The starting design is a 119-residue nanobody directed at a Hexamita inflata protein annotated only as "Putative".

Target sequence: MNSSPFDLLQETITDNARLKILLRSNQQIEGELKSYDRHFNLMLVNAIVNGEQKKNYFLRGDNVIFIQKINM

Starting nanobody: QVQLVESGGGLVQAGGSLRLSCAASGSNSTSDWMGWYRQAPGKQRELVATISYYGNTIYADSVKGRFTISRDNAKNTVYLQMNSLKPEDTAVYYCRHIIGLGYVLAFYWGQGTQVTVSS

Residues are numbered sequentially along each chain, not by an antibody scheme. The binder's CDR3 loop lies along a target strand, with Y103, L105 and F107 making backbone hydrogen bonds to the target's K69, I67 and I65. Nearby, binder residues W33 and I98 cover the target's P5, while L47 and I58 rest against the target's H39 and R38.

All structures and binding outcomes here are computed predictions, and none has been measured. Each mutant is compared with the parent sequence, meaning the best design up to that point.

## S31H

S31, in the binder's CDR1, grazes the target's S3 and S4. Could S31H cost the binder some of its grip?

Yes, the predicted grip loosens, so serine stays. Histidine makes only a glancing contact with the target's N2, and contacts this faint do not explain the loss.

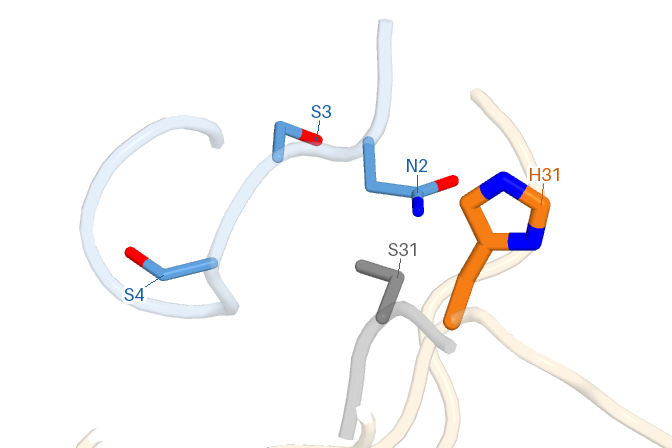
S31H near target N2, S3 and S4, with the old side chain gray, the new one orange and target residues blue. Only one of the repeated predictions is pictured each time, with dashes for its possible hydrogen bonds; the text follows the consensus of the predictions, so the two can differ.

## Y59V

Y59, in CDR2, just brushes the target's R38. Which binds more strongly, the Y59V mutant or the parent sequence?

Neither: they look equivalent in the prediction, and tyrosine stays. Valine has no lasting contact with the target. Elsewhere, binder L47 gains a backbone hydrogen bond to target H39 and binder I58 meets target F6, without net benefit.

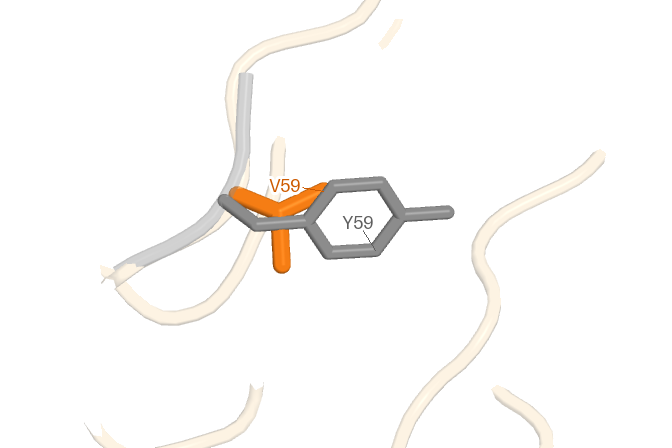
Y59V, with the old binder laid onto the new pose and no target residue close enough to draw.

## I58D

I58, in CDR2, lies against the target's R38. Would I58D hurt how the binder sticks?

No, it is predicted to help, and the replacement joins the parent sequence. Aspartate forms a salt bridge with R38, whose positive charge probably suits a carboxylate better than a hydrocarbon. Binder W33 also gains contact with target F40, while binder Q44 loses its hydrogen bond to target R60.

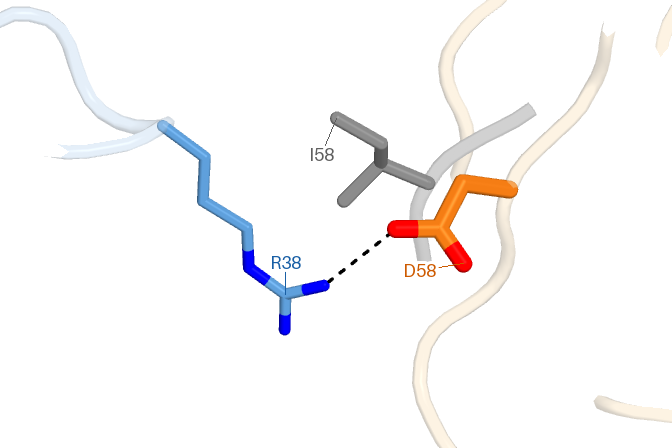
I58D beside the target's R38.

## F107Y

The binder's F107 nestles among target residues F40, V64, I65 and I67. Would the F107Y mutant outcompete the parent sequence?

No, it is expected to lose by a wide margin, and phenylalanine stays. The mutant cannot be placed reliably on the target, so its contacts are unknown. This hydrophobic site may offer neither room nor a hydrogen-bond partner for the added hydroxyl.

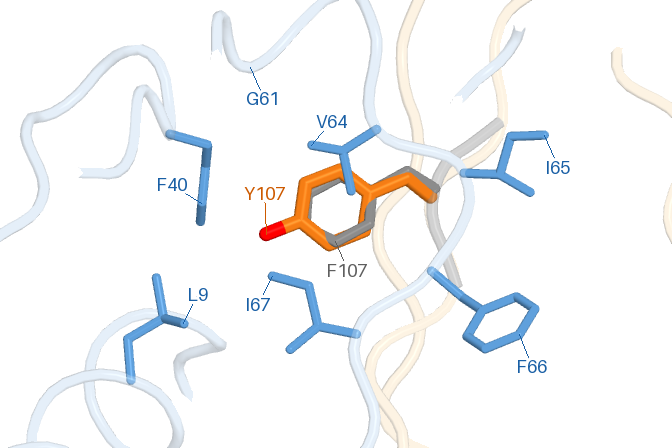
F107Y with target residues including F40, V64, I65 and I67.

## Y103D

The binder's Y103 leans on the target's K69, and their backbones share a hydrogen bond. Could Y103D loosen the binder's hold?

No, the modelled hold tightens, and D103 is carried forward. It keeps both K69 contacts and adds a hydrogen bond to target N71, although it sits near the like charge of target E11. A compact polar group may suit these polar neighbours better than an aromatic ring.

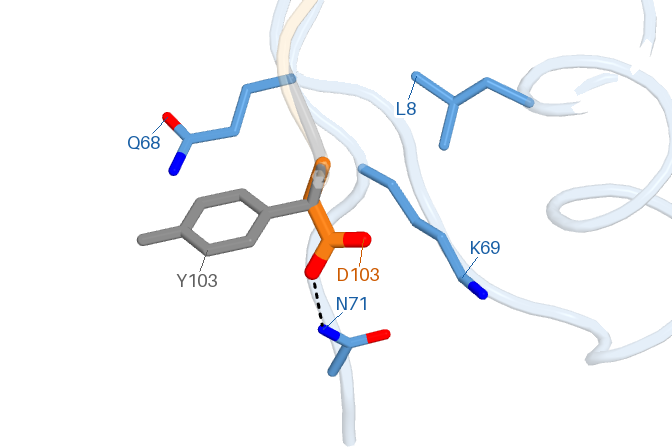
Y103D among the target's L8, Q68, K69 and N71.

## D58I

The binder's D58 now rests on the target's R38 and forms a salt bridge with it. How does the reversal D58I rank against the parent sequence?

The parent sequence is predicted to bind far more strongly and keeps its aspartate. Isoleucine still touches R38 but cannot pair with its charge. Binder Q44 regains its bond to target R60, while binder W33 and D103 lose their packing against target F40 and K69. Both directions of the swap thus suggest that the salt bridge matters.

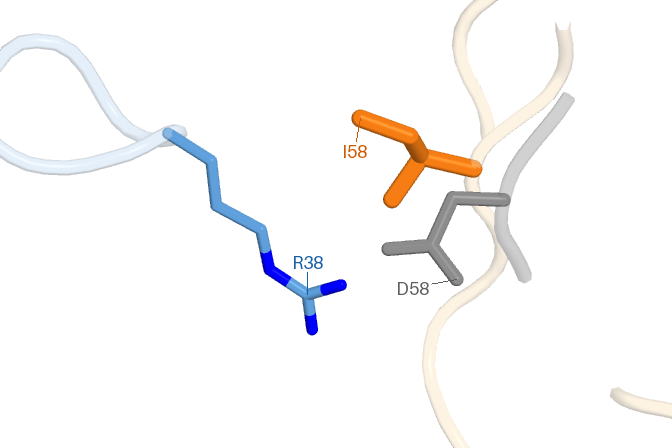
D58I next to the target's R38.

## L105W

The binder's L105 sits against P5 and L8 of the target's helix while its backbone pairs with target I67. Would L105W harm binding?

Yes, it is predicted to do great harm, so leucine stays. Tryptophan keeps the same partners, but binder D103 no longer packs against target K69 or lies near target E11. The bulky ring may displace the neighbouring stretch of CDR3.

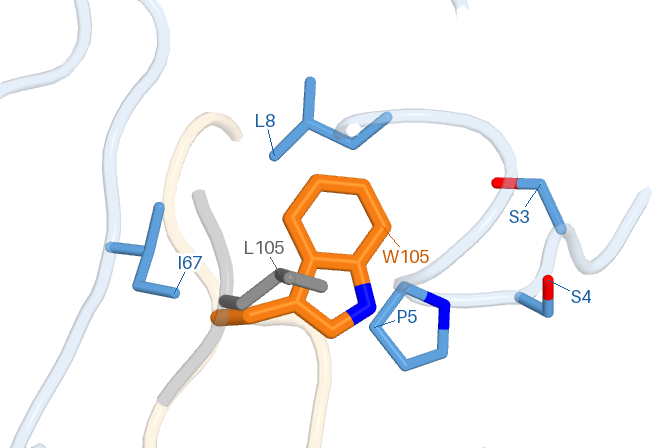
L105W with the target's S3, S4, P5, L8 and I67.

## L105V

L105V puts a smaller side chain where leucine spans the target's P5 and L8. Would this mutant beat the parent sequence to the target?

No, it is expected to lose heavily, and leucine again stays. Valine retains target L8 and the backbone bond to I67 but loses P5, and binder D103 again leaves the vicinity of target E11. With valine apparently too short and tryptophan too bulky, the site seems to select for shape as well as hydrophobicity.

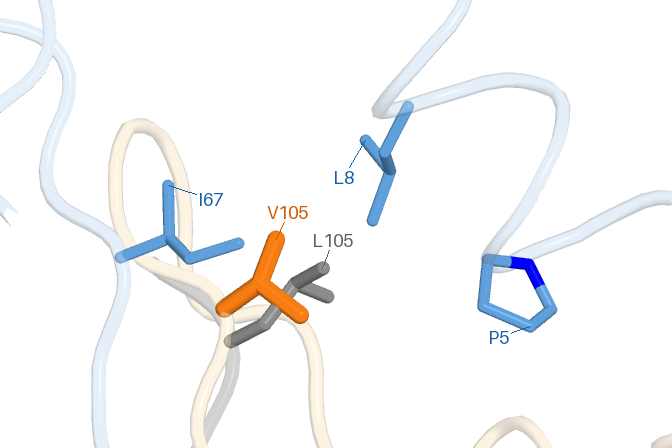
L105V with the target's P5, L8 and I67.

## D103H

The binder's D103 contacts target K69, hydrogen-bonds to N71 and lies near E11. Could D103H cost some grip?

Yes, the computed grip weakens, and aspartate is retained. Histidine keeps only the backbone bond to K69. Like tyrosine, it may fit less well because of its rigid ring, even though the like-charge pairing with E11 is gone.

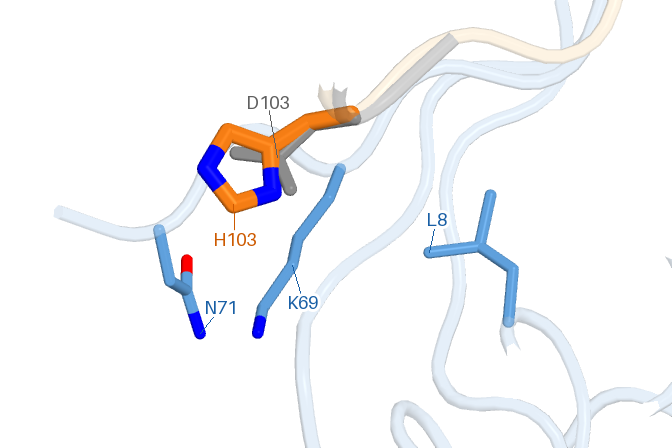
D103H near the target's L8, K69 and N71.

## A106E

A106, in CDR3, only skims the target's I65. Which should bind more strongly, the A106E mutant or the parent sequence?

The mutant is predicted to be stronger and becomes the parent sequence. Glutamate touches target I65 and F66 only lightly, so direct contacts do not account for the gain.

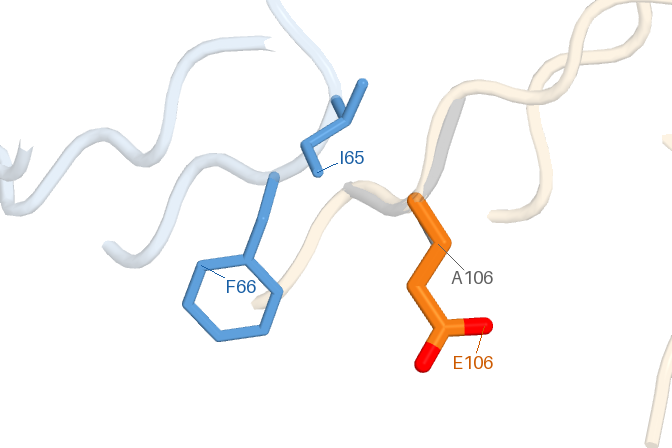
A106E alongside the target's I65 and F66.

## W33I

W33, in CDR1, covers the target's P5 and F40. Would W33I hurt how the binder sticks?

No real effect is predicted, and tryptophan remains. Isoleucine contacts both residues plus target F6, while binder L105 picks up target L9. This patch seems to accept either an aromatic or an aliphatic partner.

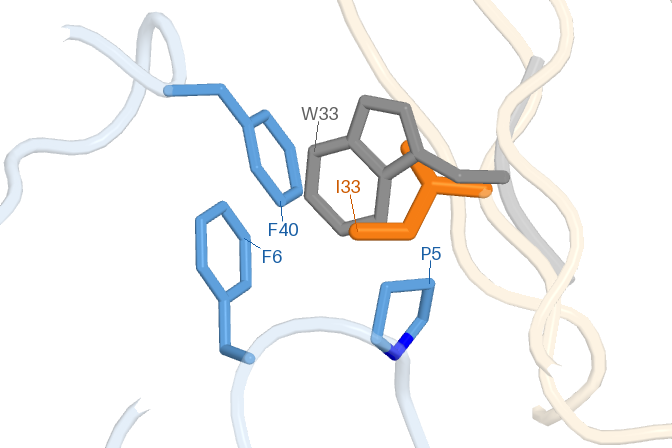
W33I with the target's P5, F6 and F40.

## D32N

The binder's D32 makes faint contact with the target's S3 and P5. Would the D32N mutant outcompete the parent sequence?

Plausibly not: they are evenly matched as modelled, so aspartate stays. Asparagine forms a hydrogen bond to the backbone of target S3, but that bond may do little more than replace one with water.

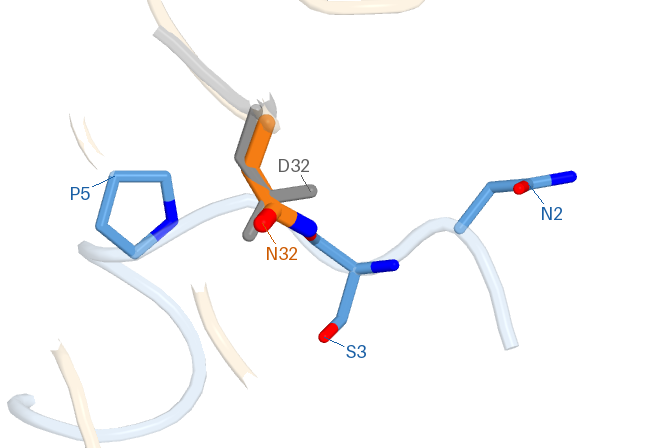
D32N near the target's N2, S3 and P5.

## V104I

The binder's V104 lies across F66 and Q68 of the target strand. Could V104I weaken the grip?

No, the predicted grip stays as before, and valine is kept. Isoleucine touches the same residues, its extra carbon apparently finding nothing more to hold.

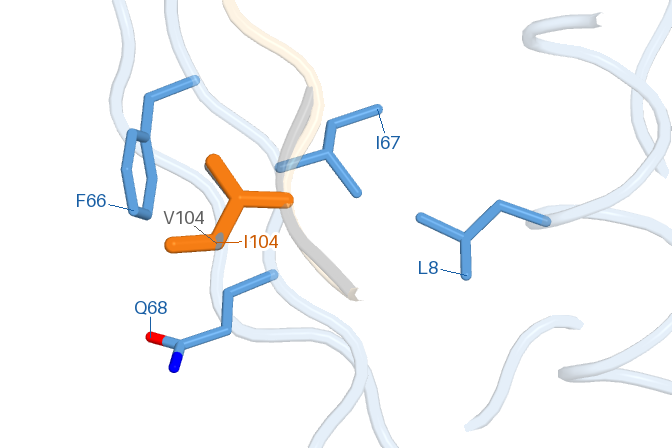
V104I with the target's L8, F66, I67 and Q68.

## D103Q

In the current parent sequence, D103 touches target L8 as well as K69, bonds to N71 and remains near E11. Which binds more strongly, this design or its D103Q mutant?

They are predicted to be equivalent, so aspartate stays. Glutamine keeps the packing and backbone bond with K69, but gives up L8 and N71 along with the like-charge pairing. Those changes may offset each other. Neither a negative charge nor the N71 bond seems essential, and what the two favored residues share is a polar side chain without a ring.

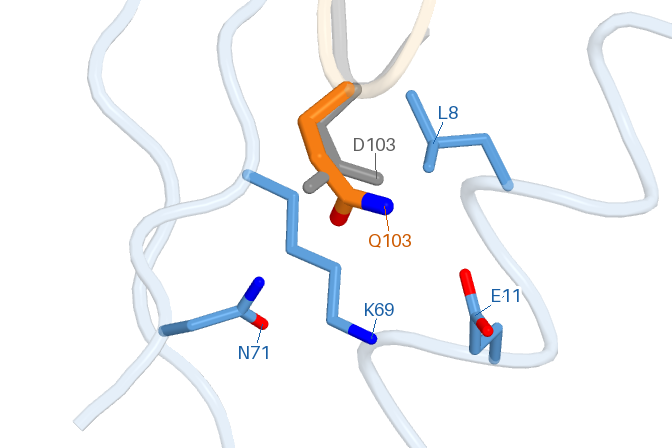
D103Q among the target's L8, E11, K69 and N71.

## F107L

The ring of binder F107 occupies the site lined by target F40, V64, I65 and I67. Would F107L impair binding?

Yes, it is predicted to hurt, and phenylalanine stays. Leucine retains every partner and the backbone bond to I65, and even reaches target F66, so the contacts alone do not explain the loss. A flat, nonpolar ring may fill the space more snugly.

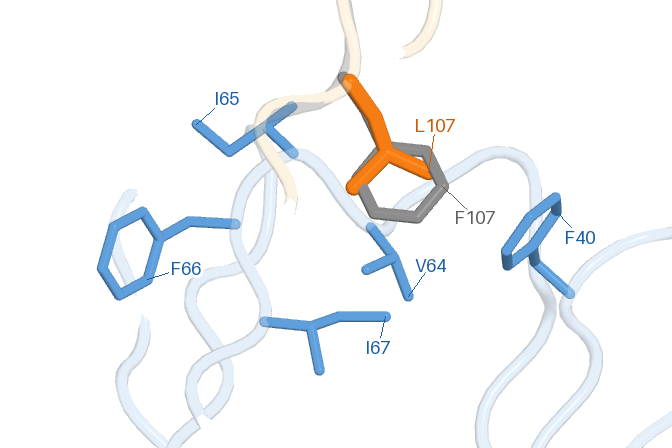
F107L with the target's F40, V64, I65, F66 and I67.

## R96Q

R96, at the base of CDR3, hydrogen-bonds to the target's backbone at G61 and V64. Would the R96Q mutant win out over the parent sequence?

No, it is expected to lose, and arginine stays. Glutamine makes no stable contact with the target, probably because it lacks arginine's reach. Binder W109 also shifts its hydrogen bond from the backbone of target D62 to that of V64.

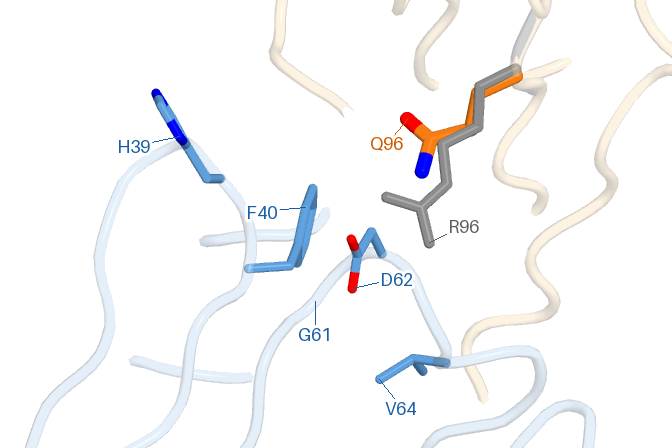
R96Q with the target's H39, F40, G61, D62 and V64.

## What the target favors

The best design carries I58D, Y103D and A106E. It is predicted to bind far better than the starting nanobody, and its interface is modelled with confidence.

Final nanobody: QVQLVESGGGLVQAGGSLRLSCAASGSNSTSDWMGWYRQAPGKQRELVATISYYGNTDYADSVKGRFTISRDNAKNTVYLQMNSLKPEDTAVYYCRHIIGLGDVLEFYWGQGTQVTVSS

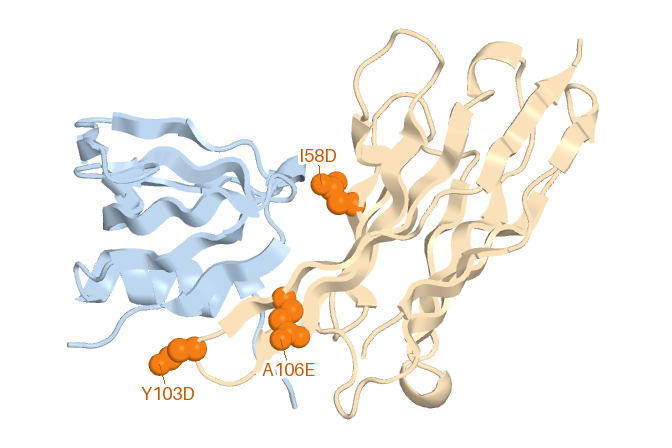
The whole final complex, with the target pale blue, the binder pale orange and the side chains changed by I58D, Y103D and A106E as orange spheres.

The predictions favor a CDR3 that pairs its backbone with the target's I65 to K69 strand and anchors it with closely fitting side chains. On the binder, that means leucine at 105 against the target's helix, phenylalanine at 107 in the hydrophobic site beside target F40, and arginine at 96 reaching the target's backbone. Around this core they favor aspartate at 58 opposite target R38, aspartate or glutamine at 103, and glutamate at 106, though the reason for that preference is unclear.

Binder positions 33 and 104 accept another hydrophobic residue, and 32 and 59 tolerate the replacements tried. The predictions disfavor histidine at 31, rings at 103, leucine at 107 and glutamine at 96. The largest predicted losses come from removing the charge at 58, resizing the leucine at 105 and adding a hydroxyl at 107.